Designing a minibinder against bacterial phosphinothricin acetyltransferase

Target, phosphinothricin acetyltransferase: MTTRDATEADAGACAGIYAPFVTGTTVSFELEPPDATEMARRIVAAQERHAWVVLERDGEVLGYAYGGPFKAREAYRFASEVSVYLAPSARGLGGGRQLYDALFERLVARGIRVVAAGMTQPNEPSARLHAALGFEPVGTFRRVGWKHGAWRDVTWVQRDIGPAGGPTPA

Starting binder: SLEEEKEEIKELKEIKVKQIKEVFKEYKPKGMIEEFKTFMKGQVLVLKQDMYIVYDHDEELRDLIDEYVEELLELIEELN

Structure prediction before any mutation:
């Protein structure tokens, strides 16, 4: 079982892993699951300044993690919003930590120094679990999302990654 | 220790039970029971993934997570 950089060839597998989170939960604020073509475009975009990694075993993609822009304006270019998604077949393989480690290594190499993650609330247990992964609480934006006919609050956590001091542009 | 990690998982489940019941009290007067169930089941599945990320190094911990998630899903279905 290994982690590696995603390519466009992984788009179908990533779309398949992601779709149940779109269609069956409020985890993602996506309203419709992206198809493989859209996912390929997202992988390419993330690889320009951020990163997208997959967890693979015997040629099967079992999960992925990615970073994207925290905010669009250029001043934010050294921060990433990060997400991880696991297929059920990844249970018991330690893949979630491996994906985060592989993602952060790549983000650091690209000059990223801060990562942030959002969690739809109420889900304080998930916020506590992110502390075990080195994230610190930031706060909760109330009513920032609309999905399935209701307003959704989002709690944010963040983590410093890489060396202290200012980033050096790549 | 393993026993400390089991207690951590139990505490997270107990917090979630309280949250489910509190959200239900908000949704029930609005006549939005099915929306409540969809929302809370989603939150439980996210919690399941997050617990697996942290505690998937031990089979007993994984089995405990599965047991508690099933209890949470049953609670959600029973609230009407």

All structures here are computer models, and every effect on binding is predicted from them, not measured.

1. Q: How does the starting binder fare with Leu12Tyr + Asp50Ser + Val54Gln?

A: It ranks far lower, with no reliable binding arrangement. All three original residues touch the target's Leu129, and Asp50 hydrogen-bonds to its Ser126. Adding polar groups around this greasy patch may be costly.

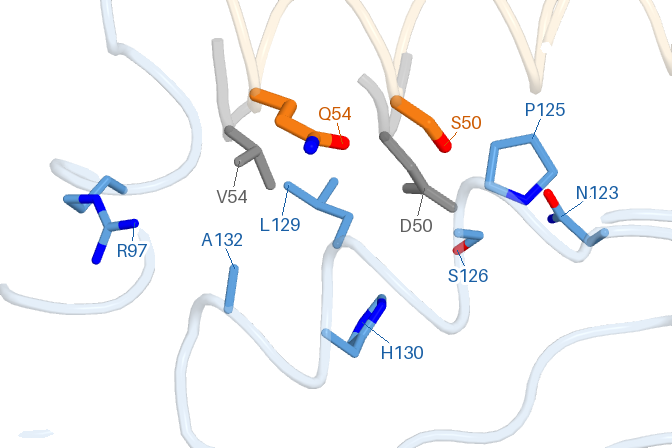
Val54Gln and Asp50Ser near target Ser126, Leu129 and Ala132, with old side chains gray, new ones orange and target residues blue. In every panel, a dashed line is a polar contact in that particular model; the text goes by what most predictions agree on, which may be fewer bonds.

2. Q: What does Glu11Asp + Ile15Leu + Arg62Glu do?

A: The ranking is essentially unchanged, so the start remains the best design so far. Glu62 replaces a like-charge encounter with a salt bridge to target Arg91, but the shorter Asp11 loses its bridge to target Arg128. Leu15 shifts from the target's Pro125 to Glu124 and Arg128. Gains and losses may cancel.

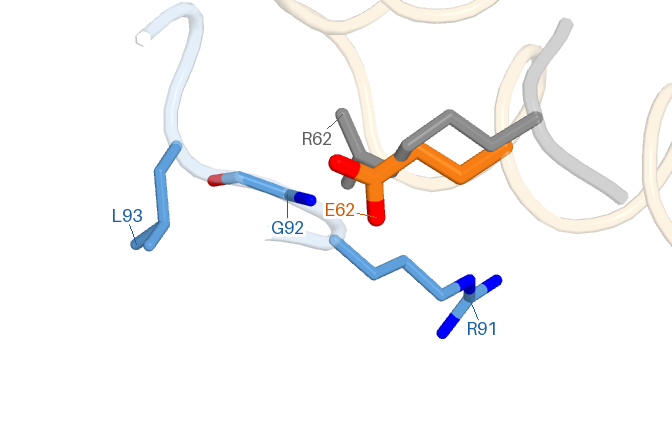
Arg62Glu beside target Arg91, Gly92 and Leu93.

3. Q: What follows from Glu11Gly + Tyr55Arg?

A: The pair is predicted to impair binding severely, leaving the binder's placement uncertain. Glycine cannot form the bridge to target Arg128 and may loosen the first helix, while arginine puts a charge where Tyr55 rests on target Leu129.

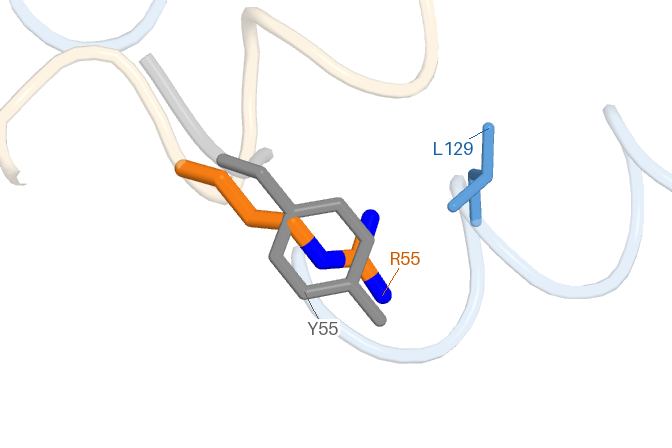
Tyr55Arg beside target Leu129.

4. Q: Where does Gln19Asn + Tyr52His + Asp56Ala rank?

A: Far lower, and without a dependable model of the complex. Originally, Gln19 touches target Pro122, Tyr52 hydrogen-bonds to target Arg91, and loop residue Asp56 bonds to the backbone of target Gly94. Alanine cannot make that side-chain bond, though any of the edits could be responsible.

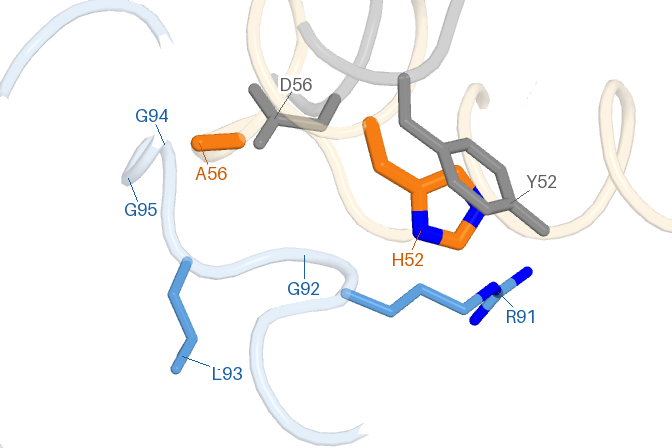
Asp56Ala and Tyr52His near target Arg91 to Gly95, overlaid on the earlier design's pose.

5. Q: How does the binder respond to Gln19Tyr + Asp56Trp + Asp63Trp?

A: Its ranking drops steeply, and its position is unresolved. The tryptophans replace acids that engage the target's Gly94 backbone and Arg91. Large rings probably suit these polar sites poorly.

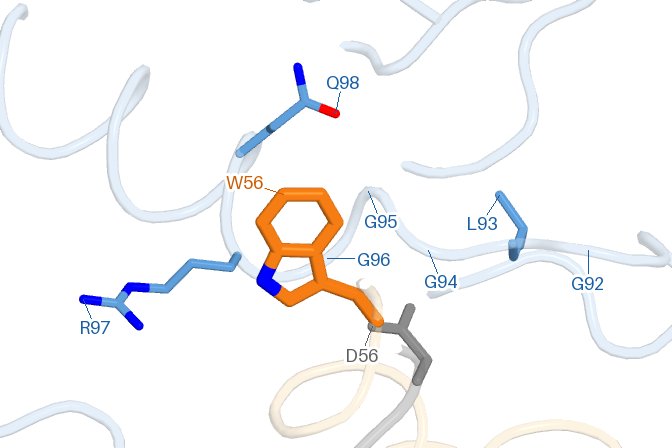
Asp56Trp beside target Gly92 to Gln98.

6. Q: What is the effect of Ile53Thr + Asp66Tyr?

A: These edits are predicted to impair binding. Thr53, in the second helix, keeps contact with target Gly96 and Leu133 and adds Arg97 and Tyr100, but brings a hydroxyl into largely nonpolar surroundings. Tyr66 touches target Arg91 without a salt bridge, and binder Asp56 loses its side-chain bond to target Gly94.

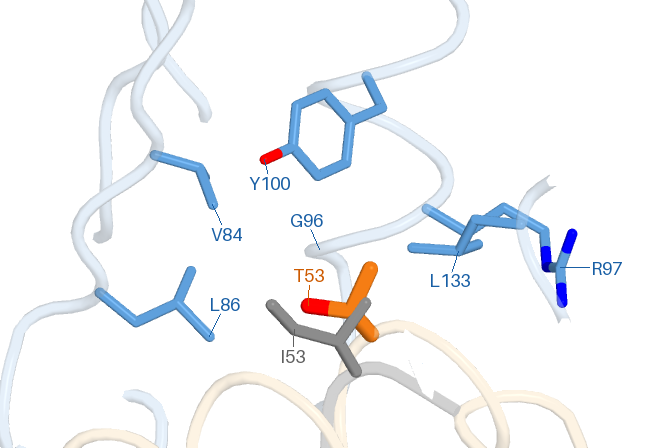
Ile53Thr among target Gly96, Arg97, Tyr100 and Leu133.

7. Q: How does Leu47Glu + Gln49Lys + Asp63Asn compare?

A: It ranks much lower and yields no trustworthy arrangement. Glutamate puts a charge where Leu47 meets target Pro125, and Asn63 cannot salt-bridge to target Arg91. Lysine also lacks the amide of Gln49, which can both give and accept hydrogen bonds at the backbone of target Val84 and Leu86.

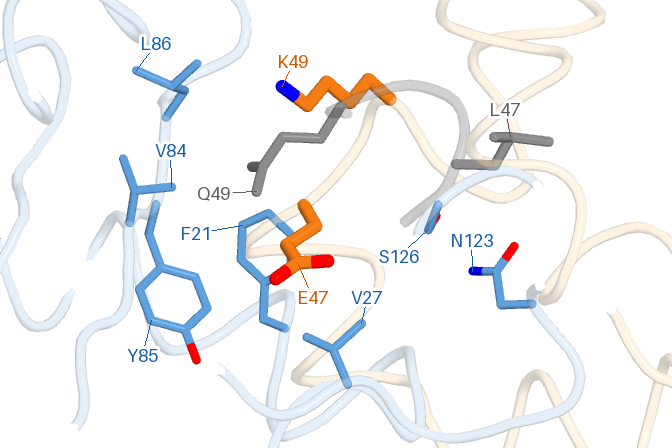
Gln49Lys and Leu47Glu near target Phe21, Val84, Leu86 and Asn123, overlaid on the earlier design's pose.

8. Q: What happens with Ile15Tyr + Asp50Asn?

A: The design ranks lower. Tyr15 keeps target Pro125 and reaches Glu124, but Asn50 loses the hydrogen bond to target Ser126. Binder Lys16 and Gln43 also lose bonds to the target backbone, suggesting a disturbed fit.

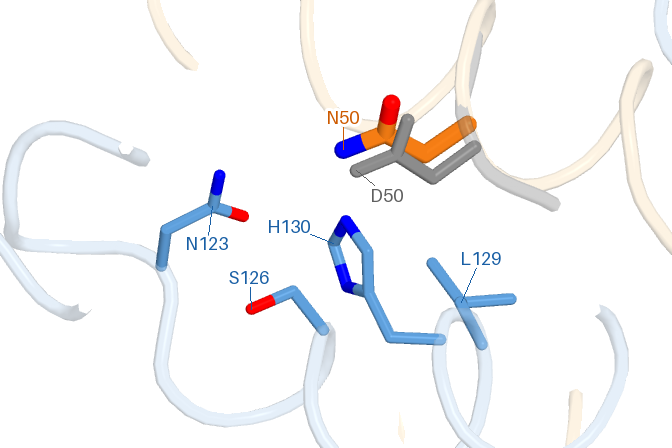
Asp50Asn beside target Ser126, Leu129 and His130.

9. Q: What about Ile15Lys + Tyr27Met, both in the first helix?

A: The pair is predicted to impair binding, and the docking is uncertain. Ile15 covers target Pro125, whereas Tyr27 only grazes target Ala150 and Arg152. Lysine may be unwelcome so near the target's positive Arg128.

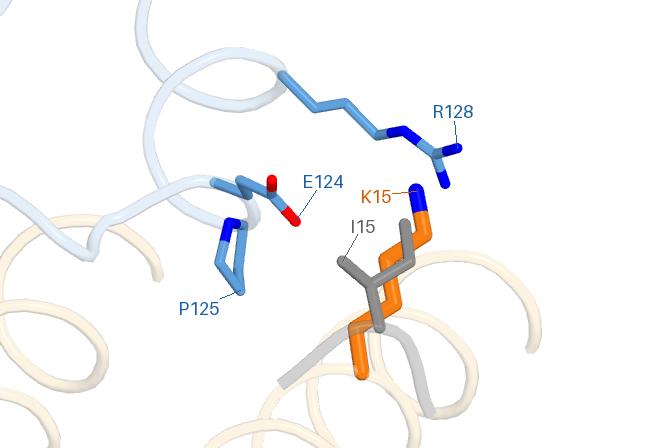
Ile15Lys beside target Glu124, Pro125 and Arg128.

10. Q: How does the second helix take Phe39Gln + Gly42Lys + Gln43Ser?

A: The variant ranks lower, with no settled placement. Phe39 lies against target Thr26, Pro122 and Arg152, while Gln43 bonds to the backbone of target Thr120 and Pro122. Glutamine lacks the ring, serine probably lacks the reach, and Lys42 adds bulk near target Thr25 and Val27.

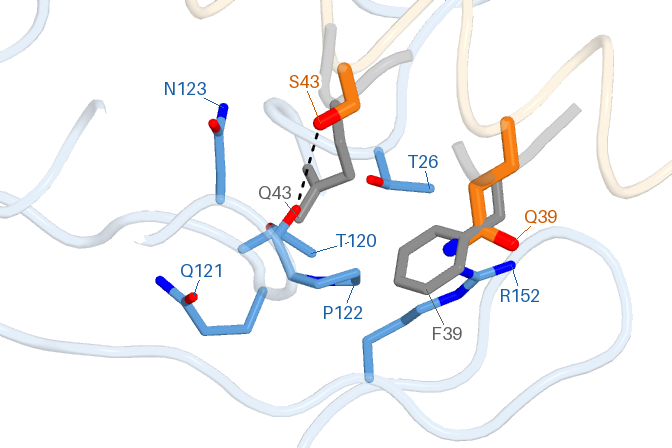
Phe39Gln and Gln43Ser near target Thr120, Pro122 and Arg152.

11. Q: What comes of Gln19Glu + Asp66Gly?

A: The pair is predicted to improve binding greatly and is carried forward. Glu19 keeps target Pro122 and gains a hydrogen bond to the backbone of Glu124, near the start of a target helix, where negative charge is often welcome. Binder Lys16 adds a bond to target Asn123. Positions 63 and 66 lose their bridges to target Arg91, so Glu19 is the likelier contributor, though it is not tested alone.

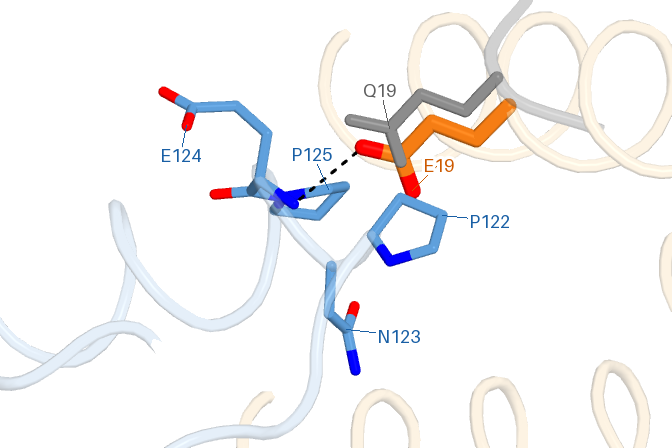
Gln19Glu beside target Pro122 to Pro125.

12. Q: How does Glu19Thr + Phe39Arg compare with the best design so far?

A: It ranks far lower, and the complex cannot be modelled reliably. Threonine is probably too short to reach the target's Glu124 backbone, and arginine puts a positive charge where Phe39 meets target Arg152.

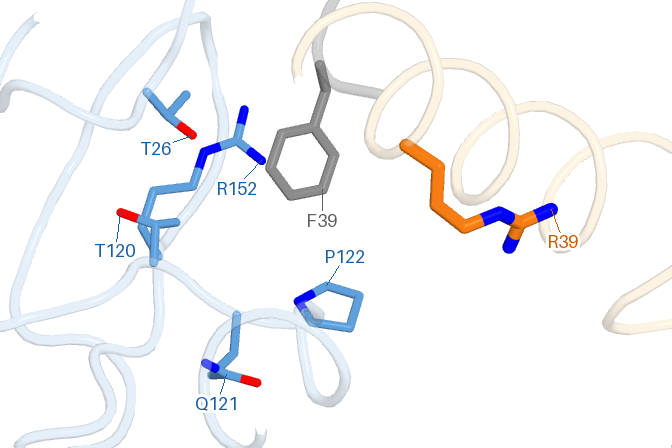
Phe39Arg near target Thr26, Pro122 and Arg152, overlaid on the earlier design's pose.

13. Q: What does Leu47Phe + Val54Asn bring?

A: It is predicted to impair binding sharply. Phe47 still touches target Pro125. Asn54 bonds to the backbone of target Leu129 but gives up valine's contacts with Ala132 and Leu133, and binder Tyr55 leaves Leu129. The new hydrogen bond seems a poor trade for nonpolar coverage.

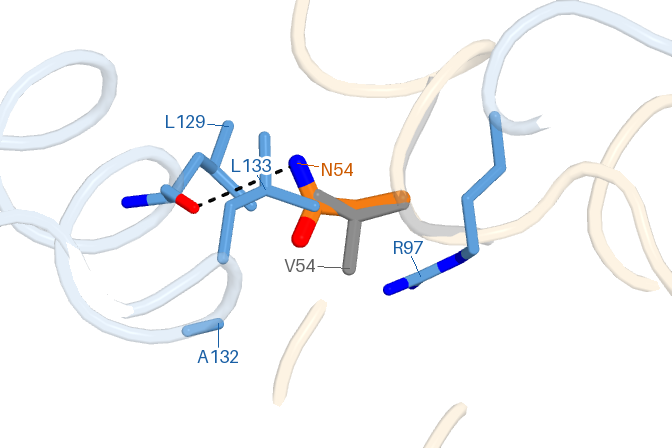
Val54Asn beside target Leu129, Ala132 and Leu133.

14. Q: Where does Glu19Ala + Phe39Met + Lys48Arg land?

A: It ranks much lower. Ala19 has no lasting target contact, Met39 keeps only target Arg152, and Arg48 just brushes target Pro88. Binder Lys16 and Val23 also let go of target Pro122, so the grip around that proline appears to unravel.

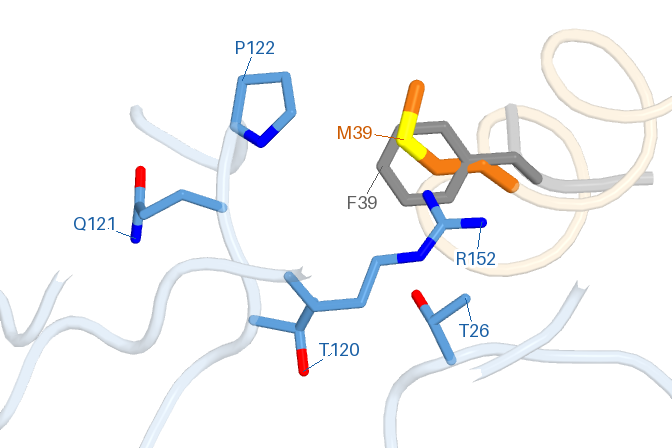
Phe39Met near target Thr26, Pro122 and Arg152.

15. Q: What is the outcome of Lys16Met + Leu45Met + Glu59Gln?

A: This set ranks higher and is kept. Met16 gives up lysine's hydrogen bonds but lies against target Asn123 and Pro125. Met45 extends leucine's contact with target Phe21 to Pro20 and Thr25, while position 59 stays off the interface. Flexible nonpolar side chains may fit these surfaces better.

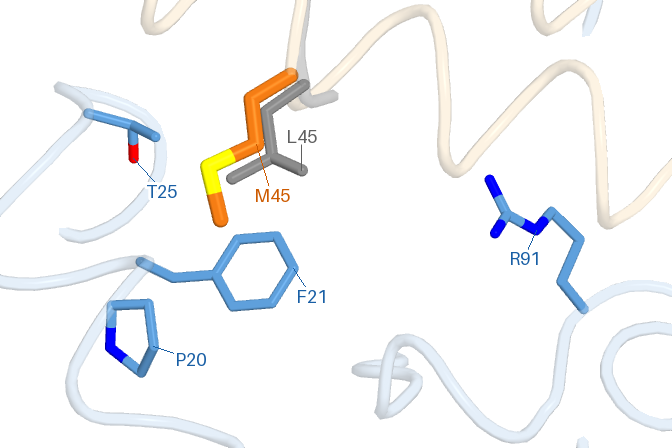
Leu45Met beside target Pro20, Phe21 and Thr25.

16. Q: How does the best design so far respond to Glu35Lys + Asp58Asn + Arg62Ala?

A: It ranks lower. Lys35 gains contact with target His148, position 58 remains clear of the target, and Ala62 retains little of arginine's contact with target Gly92. These small shifts do not clearly explain the result.

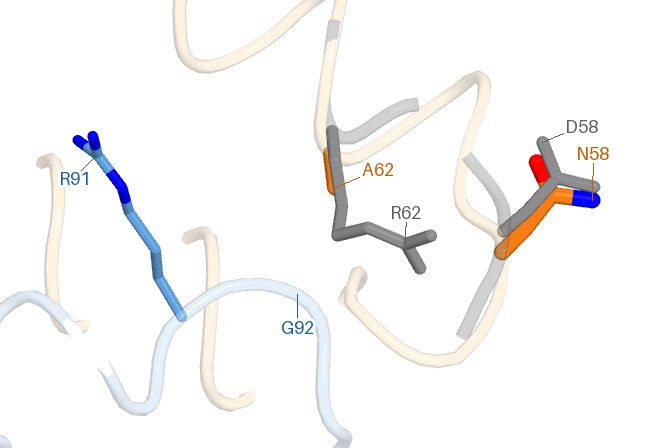
Arg62Ala and Asp58Asn near target Arg91 and Gly92.

17. Q: What changes with Thr38Glu + Gln49Asn + Gly66Asp?

A: The combination is predicted to improve binding and is carried forward. Asp66 restores its salt bridge to target Arg91, and the shorter Asn49 preserves the backbone bonds to target Val84 and Leu86. Glu38 only skims the target, but binder Tyr27, Met32 and Glu35 now engage the target's His148–Gly149 loop. No single edit can be credited.

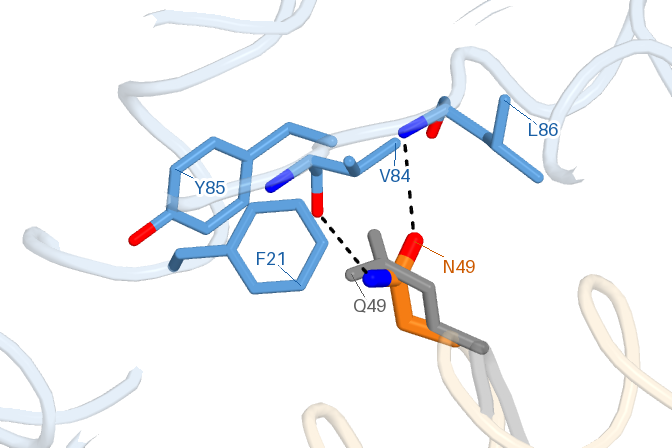
Gln49Asn beside target Phe21, Val84, Tyr85 and Leu86.

18. Q: How does Ile15Lys + Asp56Thr fare?

A: It ranks far lower. Lys15 keeps target Pro125 but sets its charge near target Arg128. Thr56 loses aspartate's hydrogen bonds to the backbone of target Gly92, Leu93 and Gly94, a loop that seems suited to cradling a carboxylate.

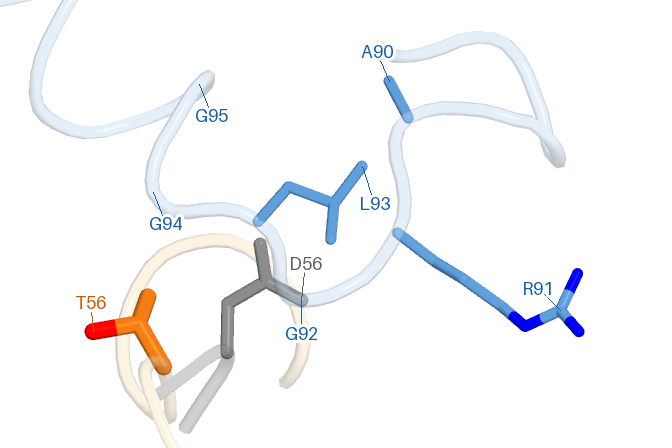
Asp56Thr beside target Gly92, Leu93 and Gly94.

The best design overall comes from round 17. It ranks far above the start, has a confidently modelled interface, and carries Lys16Met + Gln19Glu + Thr38Glu + Leu45Met + Gln49Asn + Glu59Gln.

Final binder: SLEEEKEEIKELKEIMVKEIKEVFKEYKPKGMIEEFKEFMKGQVMVLKNDMYIVYDHDQELRDLIDEYVEELLELIEELN

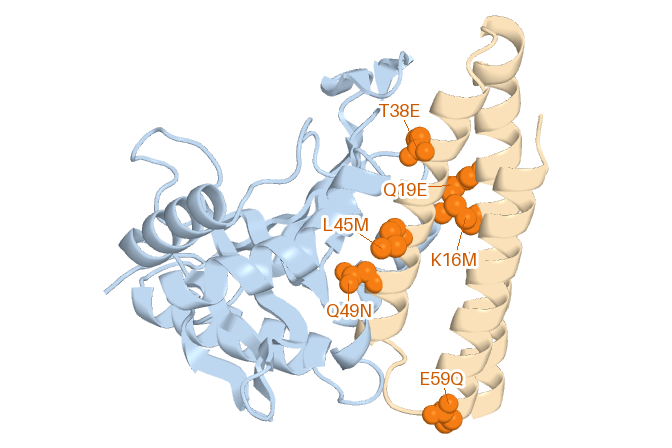
The final complex, with the target pale blue, the binder pale orange and side chains that differ from the start as orange spheres.

What does this target want from a binder? Every round combines edits, so preferences at single positions are inferences. The predictions favor nonpolar coverage of the target's Pro125, Leu129, Ala132 and Leu133, supplied by binder Leu12, Ile15, Met16, Leu47, Ile53, Val54 and Tyr55. They also favor the ring of binder Phe39 against target Pro122 and Arg152, and methionine at position 45 near target Pro20.

Among polar contacts, they favor binder Glu19 at the target's Glu124 backbone, Asp56 at its Gly92–Gly94 loop and Asp50 at its Ser126. Amides suit binder position 43, at target Thr120 and Pro122, and position 49, at target Val84 and Leu86. Salt bridges to target Arg91 appear optional.

The predictions argue against positive charge at binder positions 15 and 39, polar replacements for Val54, shorter side chains at 19, and giving up aspartate at 50 or 56.